Q: What chemical problem does a site on the Lrp/AsnC ligand binding domain-containing protein pose for a nanobody?

A: The target mixes charged and oily side chains. A binder has to cover nonpolar surface without stripping water from charges that it cannot pair.

Q: Here is the target: MESLEAYILVNTESGKLWKVAEEALKIPGVKMAHAVTGEYDVIAYAEFPSIQDLERIIRVFQLIEGVVRTHTSIAIPTRLSEEH

And here is the starting nanobody: QVQLQESGGGLVQPGGSLRLSCAASGFSIKDPDMYWVRQAPEKGLEWVSTITDVNDTTYYKESVKGRFTVSRDNAKNTLYLQMNSLKPEDAAQYYCATFLYDSGGEDRPYRGQGTQVTVSS

Structure prediction before any mutation:
């Protein structure tokens, strides 16, 4: 793989989770963002070329109106054997 | 009360220049890292530049390096973004932003209402 991957887990202000998910999808590098149930309000998935780019993505994410906290986990890829 | 207010946007032709200002109140602009971000219609927020609290080190998005310069004037409590050689892709609402610690030990984000930059021939 040529890029790194991470999941960004987000708590939002009350009533903001849908707007936050929509704005997150617009951030370059964010490939999916869903409003979710449970402990978090939004989960996003991002692809990026470097840790520095991830740091910039996280800071931009934190500037979305209604974002309270973010927690980021860098993905360790699960590889499936390729078929011949 | 922490506030950031951007100004200096406008209409400019490709190749032109603008200087954006960000007036801060409620904190000393020299103390935190300061950021410029931008948002074009139907696009997400995009990082443009950072000036750090240590030694005023500056960082730029690759596509603006050599054209944009971030600086701050501590006496006026104001952040600047000098934008030269403007391109249509630079057209956006520009925001200054920072992060300041709250009593809970986490950074809180602050940004202004933004100033519009339009680049058209």
């Amino acid at each position: 793989m040529e890029s790194l991957e991470a999941y960004i887990l987000v708590n939002t202000e009350s009533g903001k989770l849908w707007k936050v998910a929509e704005e997150a999808l617009k951030i370059p590098g964010v490939k999916m963002a869903h409003a979710v149930t449970g402990e978090y309000d939004v989960i996003a998935y991002a692809e990026f070329p470097s840790i520095q780019d991830l740091e910039r993505i996280i800071r931009v994410f934190q500037l979305i109106e209604g974002v309270v906290r973010t927690h980021t986990s860098i993905a360790i890829p699960t590889r499936l054997s390729e078929e011949h | 009360q922490v506030q950031l207010q951007e100004s200096g946007g406008g209409l400019v032709q490709p190749g032109g220049s603008l200087r954006l200002s960000c007036a801060a109140s409620g904190f000393s602009i020299k103390d935190p890292d300061m950021y410029w971000v931008r948002q074009a219609p139907e696009k997400g927020l995009e990082w443009v530049s950072t000036i750090t609290d240590v030694n005023d080190t500056t960082y730029y998005k690759e596509s603006v390096k050599g054209r944009f310069t971030v600086s701050r004037d501590n006496a006026k409590n104001t952040l600047y973004l000098q934008m030269n050689s403007l391109k249509p892709e630079d057209a956006a609402q520009y925001y200054c932003a920072t992060f300041l610690y709250d009593s809970g030990g986490e950074d809180r984000p602050y940004r202004g209402q933004g100033t519009q930059v339009t680049v058209s021939s």

How are its variants judged?

A: Each trial edits the binder and is compared with the reference, the best design so far. All structures and binding outcomes here are computed, not measured. Numbering is sequential along each chain.

Q: Do F99->Q and P109->R, in the CDR3 loop, reduce affinity?

A: Yes, predicted affinity decreases. Two nonpolar side chains become polar, but neither this variant nor the start has a reliable placement on the target, so contacts cannot explain it.

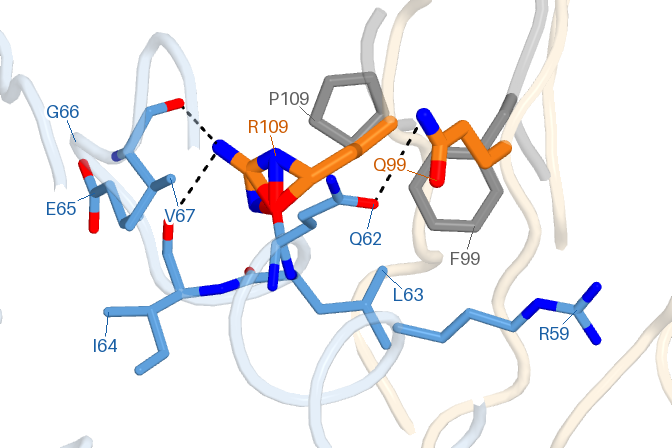
F99->Q and P109->R near target R59, Q62 and L63, with old side chains gray, new ones orange and target residues blue. Dashes in these pictures mark polar contacts in a single prediction; only those that persist from model to model count as bonds in the text.

Q: With D107->G, P109->R and Y110->I, does the binder become less sticky?

A: Yes, it is predicted to be less sticky. CDR3 loses an acid and an aromatic ring and gains a positive charge, still without a dependable pose.

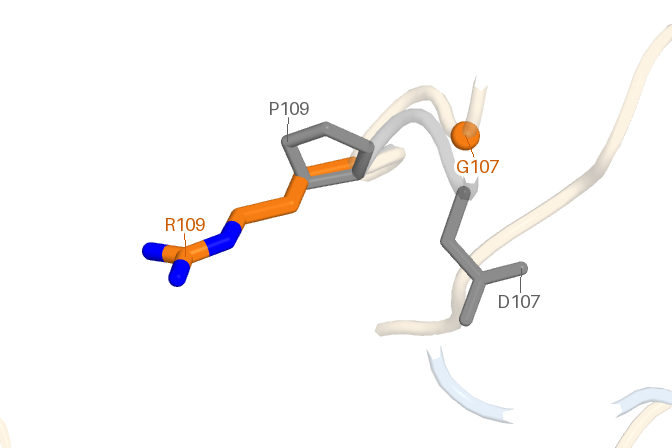
P109->R and D107->G, with the old binder laid onto the new pose and no target residue close enough to draw.

Q: Do E106->D and P109->W strengthen or weaken the complex?

A: They weaken the modelled complex. A shorter acid and a bulky ring in CDR3 leave the binding geometry unresolved.

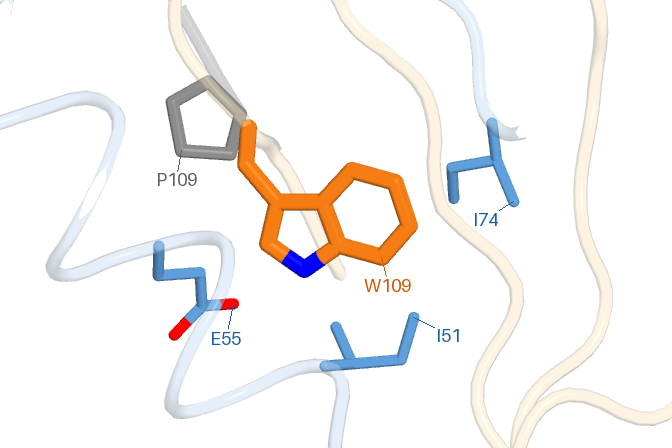
P109->W near target I51, E55 and I74, with the old binder laid onto the new pose.

Q: Do Y35->R in CDR1, F99->M and E106->H lower affinity?

A: Yes, computed affinity falls. Two aromatic side chains and an acid are replaced, but the placement is too uncertain to say which matters.

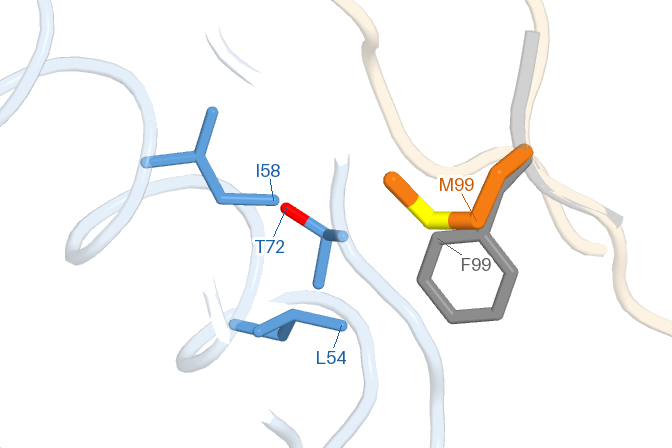
F99->M near target L54, I58 and T72, with the old binder overlaid on the new pose.

Q: Is the binder less sticky with A97->F and F99->W?

A: Yes, less sticky in the prediction. Extra aromatic bulk at the start of CDR3 yields no trustworthy fit.

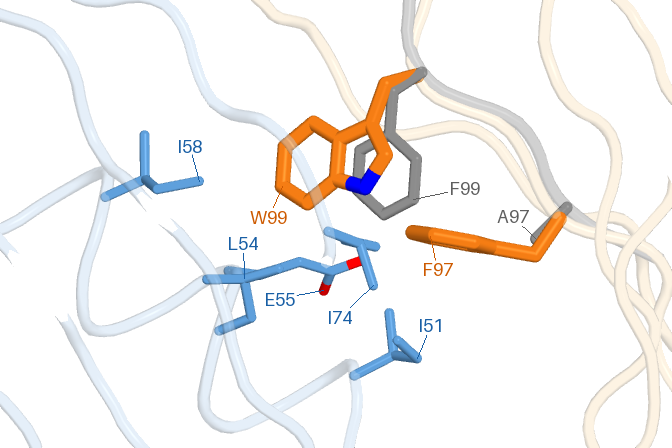
F99->W and A97->F near target I51, L54 and I58, with the old binder overlaid on the new pose.

Q: Do Y35->Q, D107->Y and P109->Q make the complex stronger or weaker?

A: Weaker, as computed, and again there are no reliable contacts to interpret. The start remains the reference.

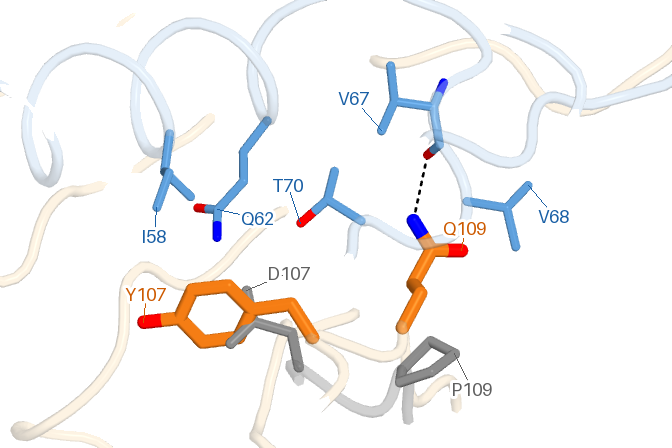
D107->Y and P109->Q near target I58, Q62 and V67, with the old binder laid onto the new pose.

Q: Do S28->T and P32->N in CDR1, with D53->A in CDR2, reduce affinity?

A: No, predicted affinity increases greatly, and this becomes the reference. The binder now takes a defined pose, yet none of the three new residues touches the target consistently. Releasing proline's backbone constraint or removing a charge may help indirectly, but the trial does not separate the edits.

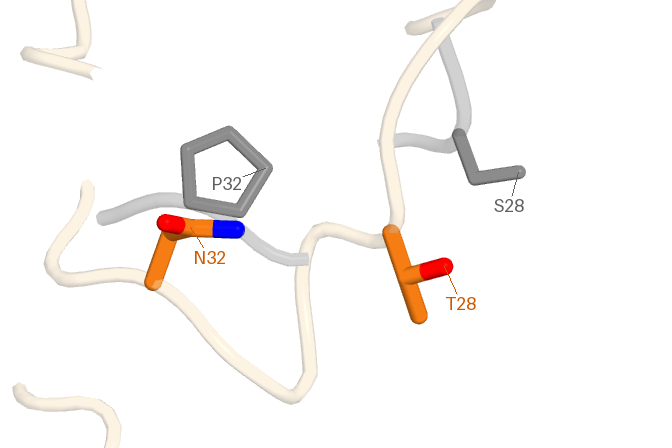
S28->T and P32->N, with no target residue near enough to draw.

Q: With E106->I and P109->K, does this reference become less sticky?

A: Yes, it is predicted to be far less sticky. Binder E106 forms a salt bridge with target R69, whereas uncharged isoleucine finds no lasting partner. Binder P109 rests against target Q62, and its replacement lies against L63.

The pose also moves. Binder Q39 loses its hydrogen bond to target E23, and binder L45 leaves target V60 and L63. New packing, of binder Y35 on target L63 and binder W47 on target P28 and V60, apparently fails to compensate.

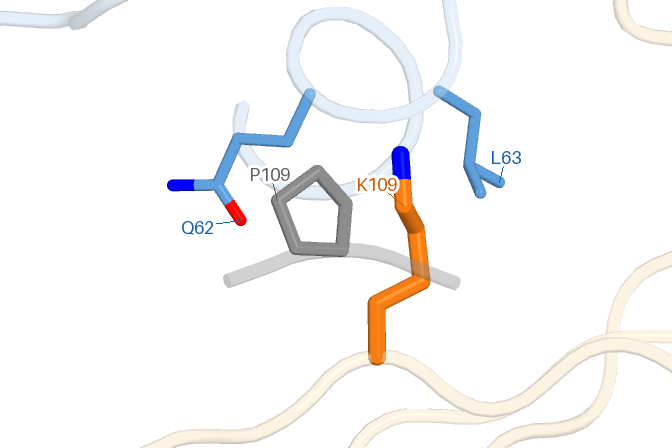
P109->K beside target Q62 and L63.

Q: Do Y35->W and F99->E strengthen or weaken the complex?

A: They greatly weaken the modelled complex. Either ring at binder position 35 lies against target R59. Binder F99, however, covers target R59, Q62 and L63, while glutamate only grazes Q62. Target R59 also swaps its salt bridge from binder D107 to D33. Lost aromatic packing is a plausible cause, though the tryptophan may contribute.

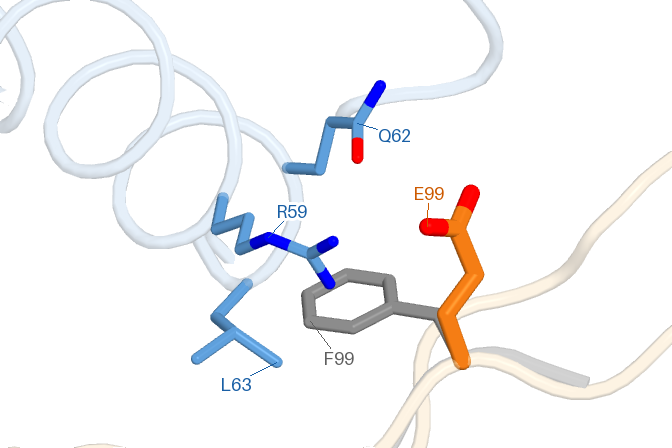
F99->E beside target R59, Q62 and L63.

Q: Does combining Y35->W, A97->K and F99->T reduce affinity?

A: Yes, computed affinity drops sharply. In the reference, binder Y35 meets target R59, the small A97 sits against target L63, and F99 spans both. The variant has no reliable pose, perhaps because a long, charged lysine suits the leucine poorly and threonine cannot cover what a ring does.

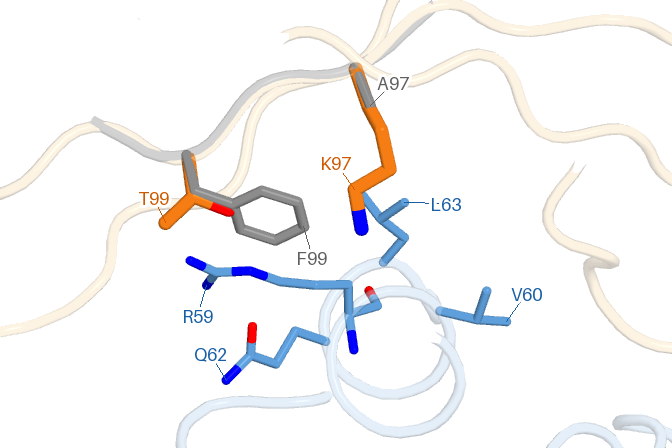
F99->T and A97->K near target R59, V60, Q62 and L63, with the variant laid onto the reference pose.

Q: Is the binder less sticky with Y101->P, D107->E and P109->K?

A: Yes, far less sticky in the prediction. Binder position 101 has no stable contact before or after, and either acid at 107 pairs with target R59. Lysine at 109 keeps proline's contact with target Q62, adds L63, and hydrogen-bonds to the backbone of target Q62, I64 and V67. Meanwhile, binder R111 loses its packing on L63. That loss, or a proline constraining CDR3, might outweigh the added contacts.

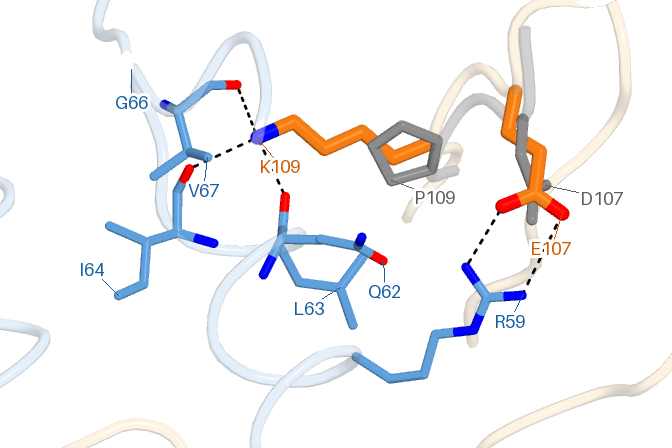
P109->K and D107->E near target R59, Q62, L63, I64 and V67.

Q: Do Y59->N in CDR2 and D107->E strengthen or weaken the complex?

A: They strengthen the predicted complex, and both are carried into the reference. Binder position 59 only brushes target R56, as tyrosine or asparagine. Binder E107 keeps the salt bridge to target R59, which gains a hydrogen bond from binder Y35, while binder P109 comes off target Q62. Glutamate's extra reach may let the arginine meet both partners, but neither edit is tested alone.

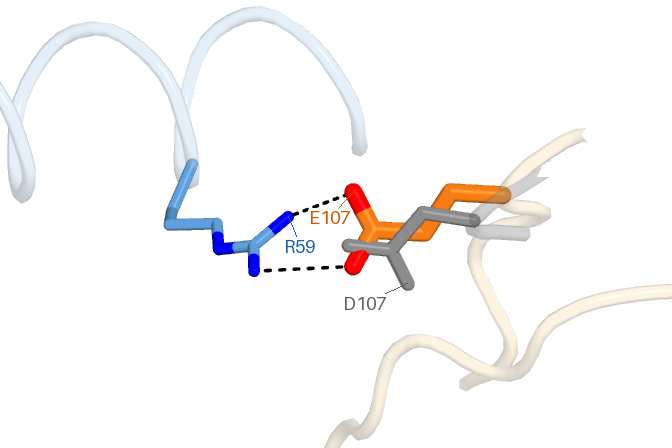
D107->E beside target R59.

Q: Do F99->E and E106->Y lower affinity?

A: Yes, predicted affinity falls steeply. Binder E99 stays against target R59 and forms a salt bridge with it, but gives up phenylalanine's packing on Q62 and L63. Target R59 also gains binder D33 as a partner and loses E107. Tyrosine at 106 forfeits the bridge to target R69, while binder P109 regains target Q62. The new charge pairs seem a poor trade for what is lost.

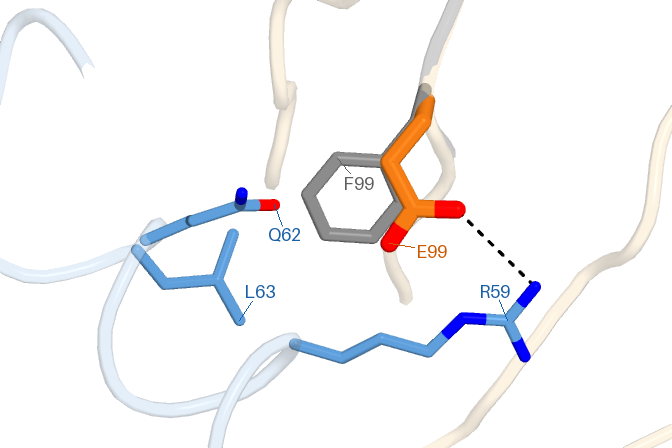
F99->E with target R59, Q62 and L63.

Q: With T28->S and R108->V, does the binder become less sticky?

A: Yes, it is computed to be less sticky. Neither binder position, in CDR1 or CDR3, holds a steady contact before or after, so the contacts leave this unexplained.

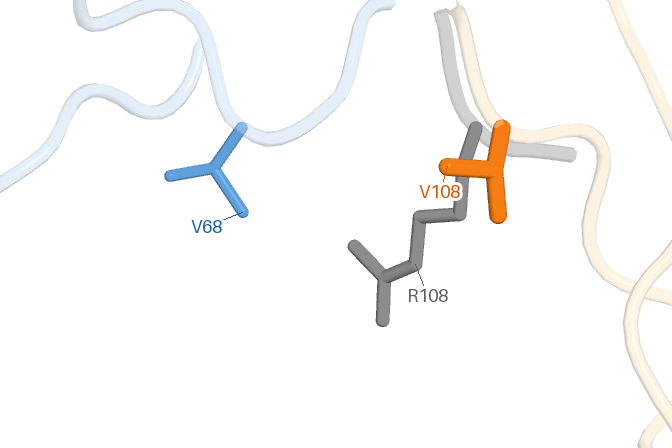
R108->V near target V68.

Q: Do F99->Q, E107->W and Y110->W make the complex stronger or weaker?

A: Much weaker, as modelled, and the pose becomes uncertain. The edits remove the binder's ring over target R59, Q62 and L63 and the acid paired with R59. They also enlarge binder Y110, which only skims L63. Disturbing two partners of one arginine may be especially costly.

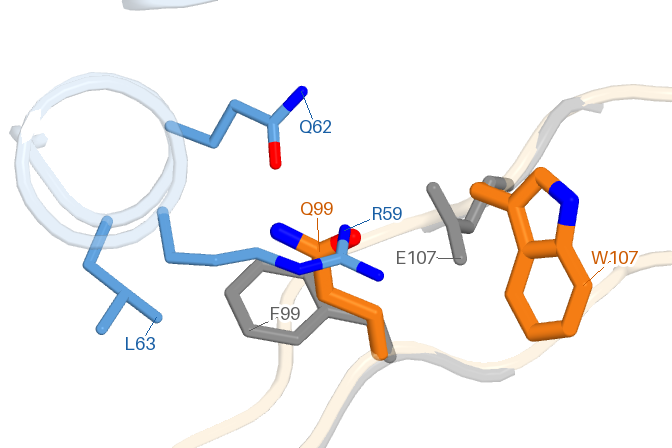
F99->Q and E107->W near target R59, Q62 and L63, with the variant laid onto the reference pose.

Q: Do N59->Y and S103->E reduce affinity?

A: Yes, predicted affinity decreases greatly. The pose shifts, and where binder N59 brushes target R56, the tyrosine lies against target I76. Position 103 in CDR3 has no lasting contact either way. Since an earlier reference accommodates Y59, the added charge may contribute, though that is only an inference.

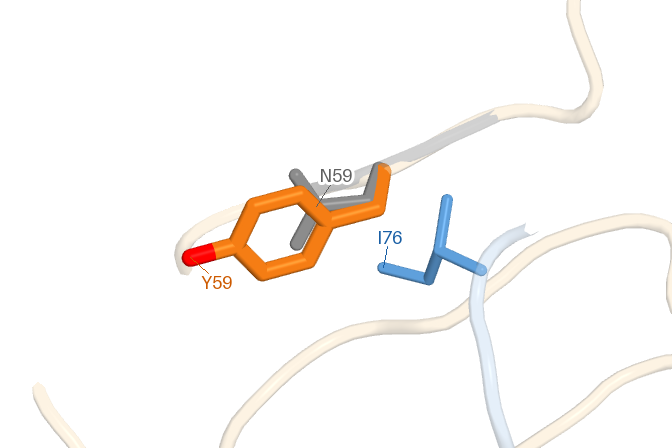
N59->Y beside target I76, with the old binder laid onto the new pose.

Q: Is the binder less sticky with F99->L, E106->M and Y110->P?

A: Yes, it is predicted to be far less sticky, with no dependable placement. Leucine lacks the flat face that binder F99 offers target R59, Q62 and L63, and methionine cannot form a salt bridge with target R69. Proline replaces a light contact with L63 and may distort CDR3. Any of these could matter.

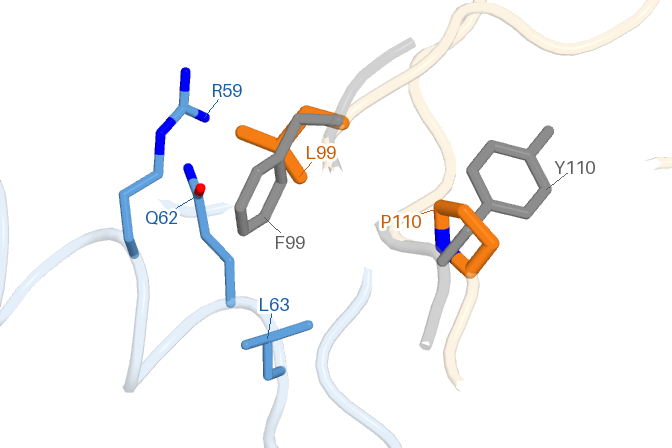
F99->L and Y110->P near target R59, Q62 and L63, with the variant overlaid on the reference pose.

Q: Which design ranks best overall?

A: The one carrying S28->T, P32->N, D53->A, Y59->N and D107->E. Its predicted binding is far better than the start's, with moderate confidence in the interface.

Its sequence is: QVQLQESGGGLVQPGGSLRLSCAASGFTIKDNDMYWVRQAPEKGLEWVSTITAVNDTTNYKESVKGRFTVSRDNAKNTLYLQMNSLKPEDAAQYYCATFLYDSGGEERPYRGQGTQVTVSS

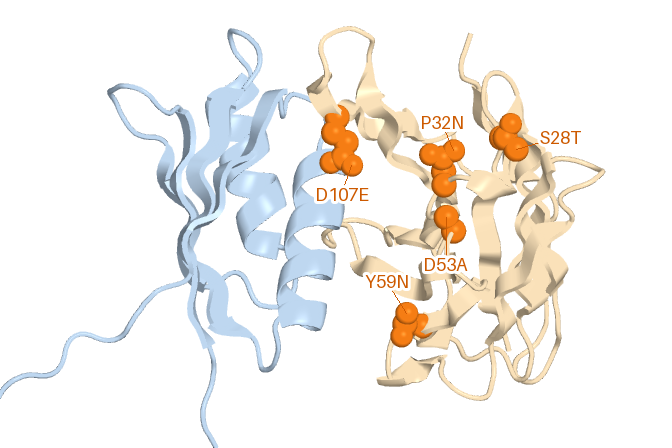
The whole final complex, with the target pale blue, the binder pale orange and side chains that differ from the start as orange spheres.

Q: What does this target want from a binder?

A: The predictions favor nonpolar cover for a helical patch, with polar partners around it. Target L63 is surrounded by binder A97 and F99 and framework residues V37, L45 and R111, with L45 also reaching target V60 and I64. This suggests keeping position 97 small and phenylalanine at 99.

Around that patch, they favor glutamates at binder 106 and 107 for target R69 and R59, and a tyrosine at 35 that both packs against R59 and hydrogen-bonds to it. In the framework, binder Q39 hydrogen-bonds to target E23, and binder W47 rests against target R56. Binder T28, N32 and A53 are favored as a set, despite making no steady contact.

The predictions disfavor variants that replace F99, remove either glutamate's charge, enlarge A97 or put a positive charge at 109. Each of those edits comes with others, so the evidence is firmer for the combinations than for any single residue.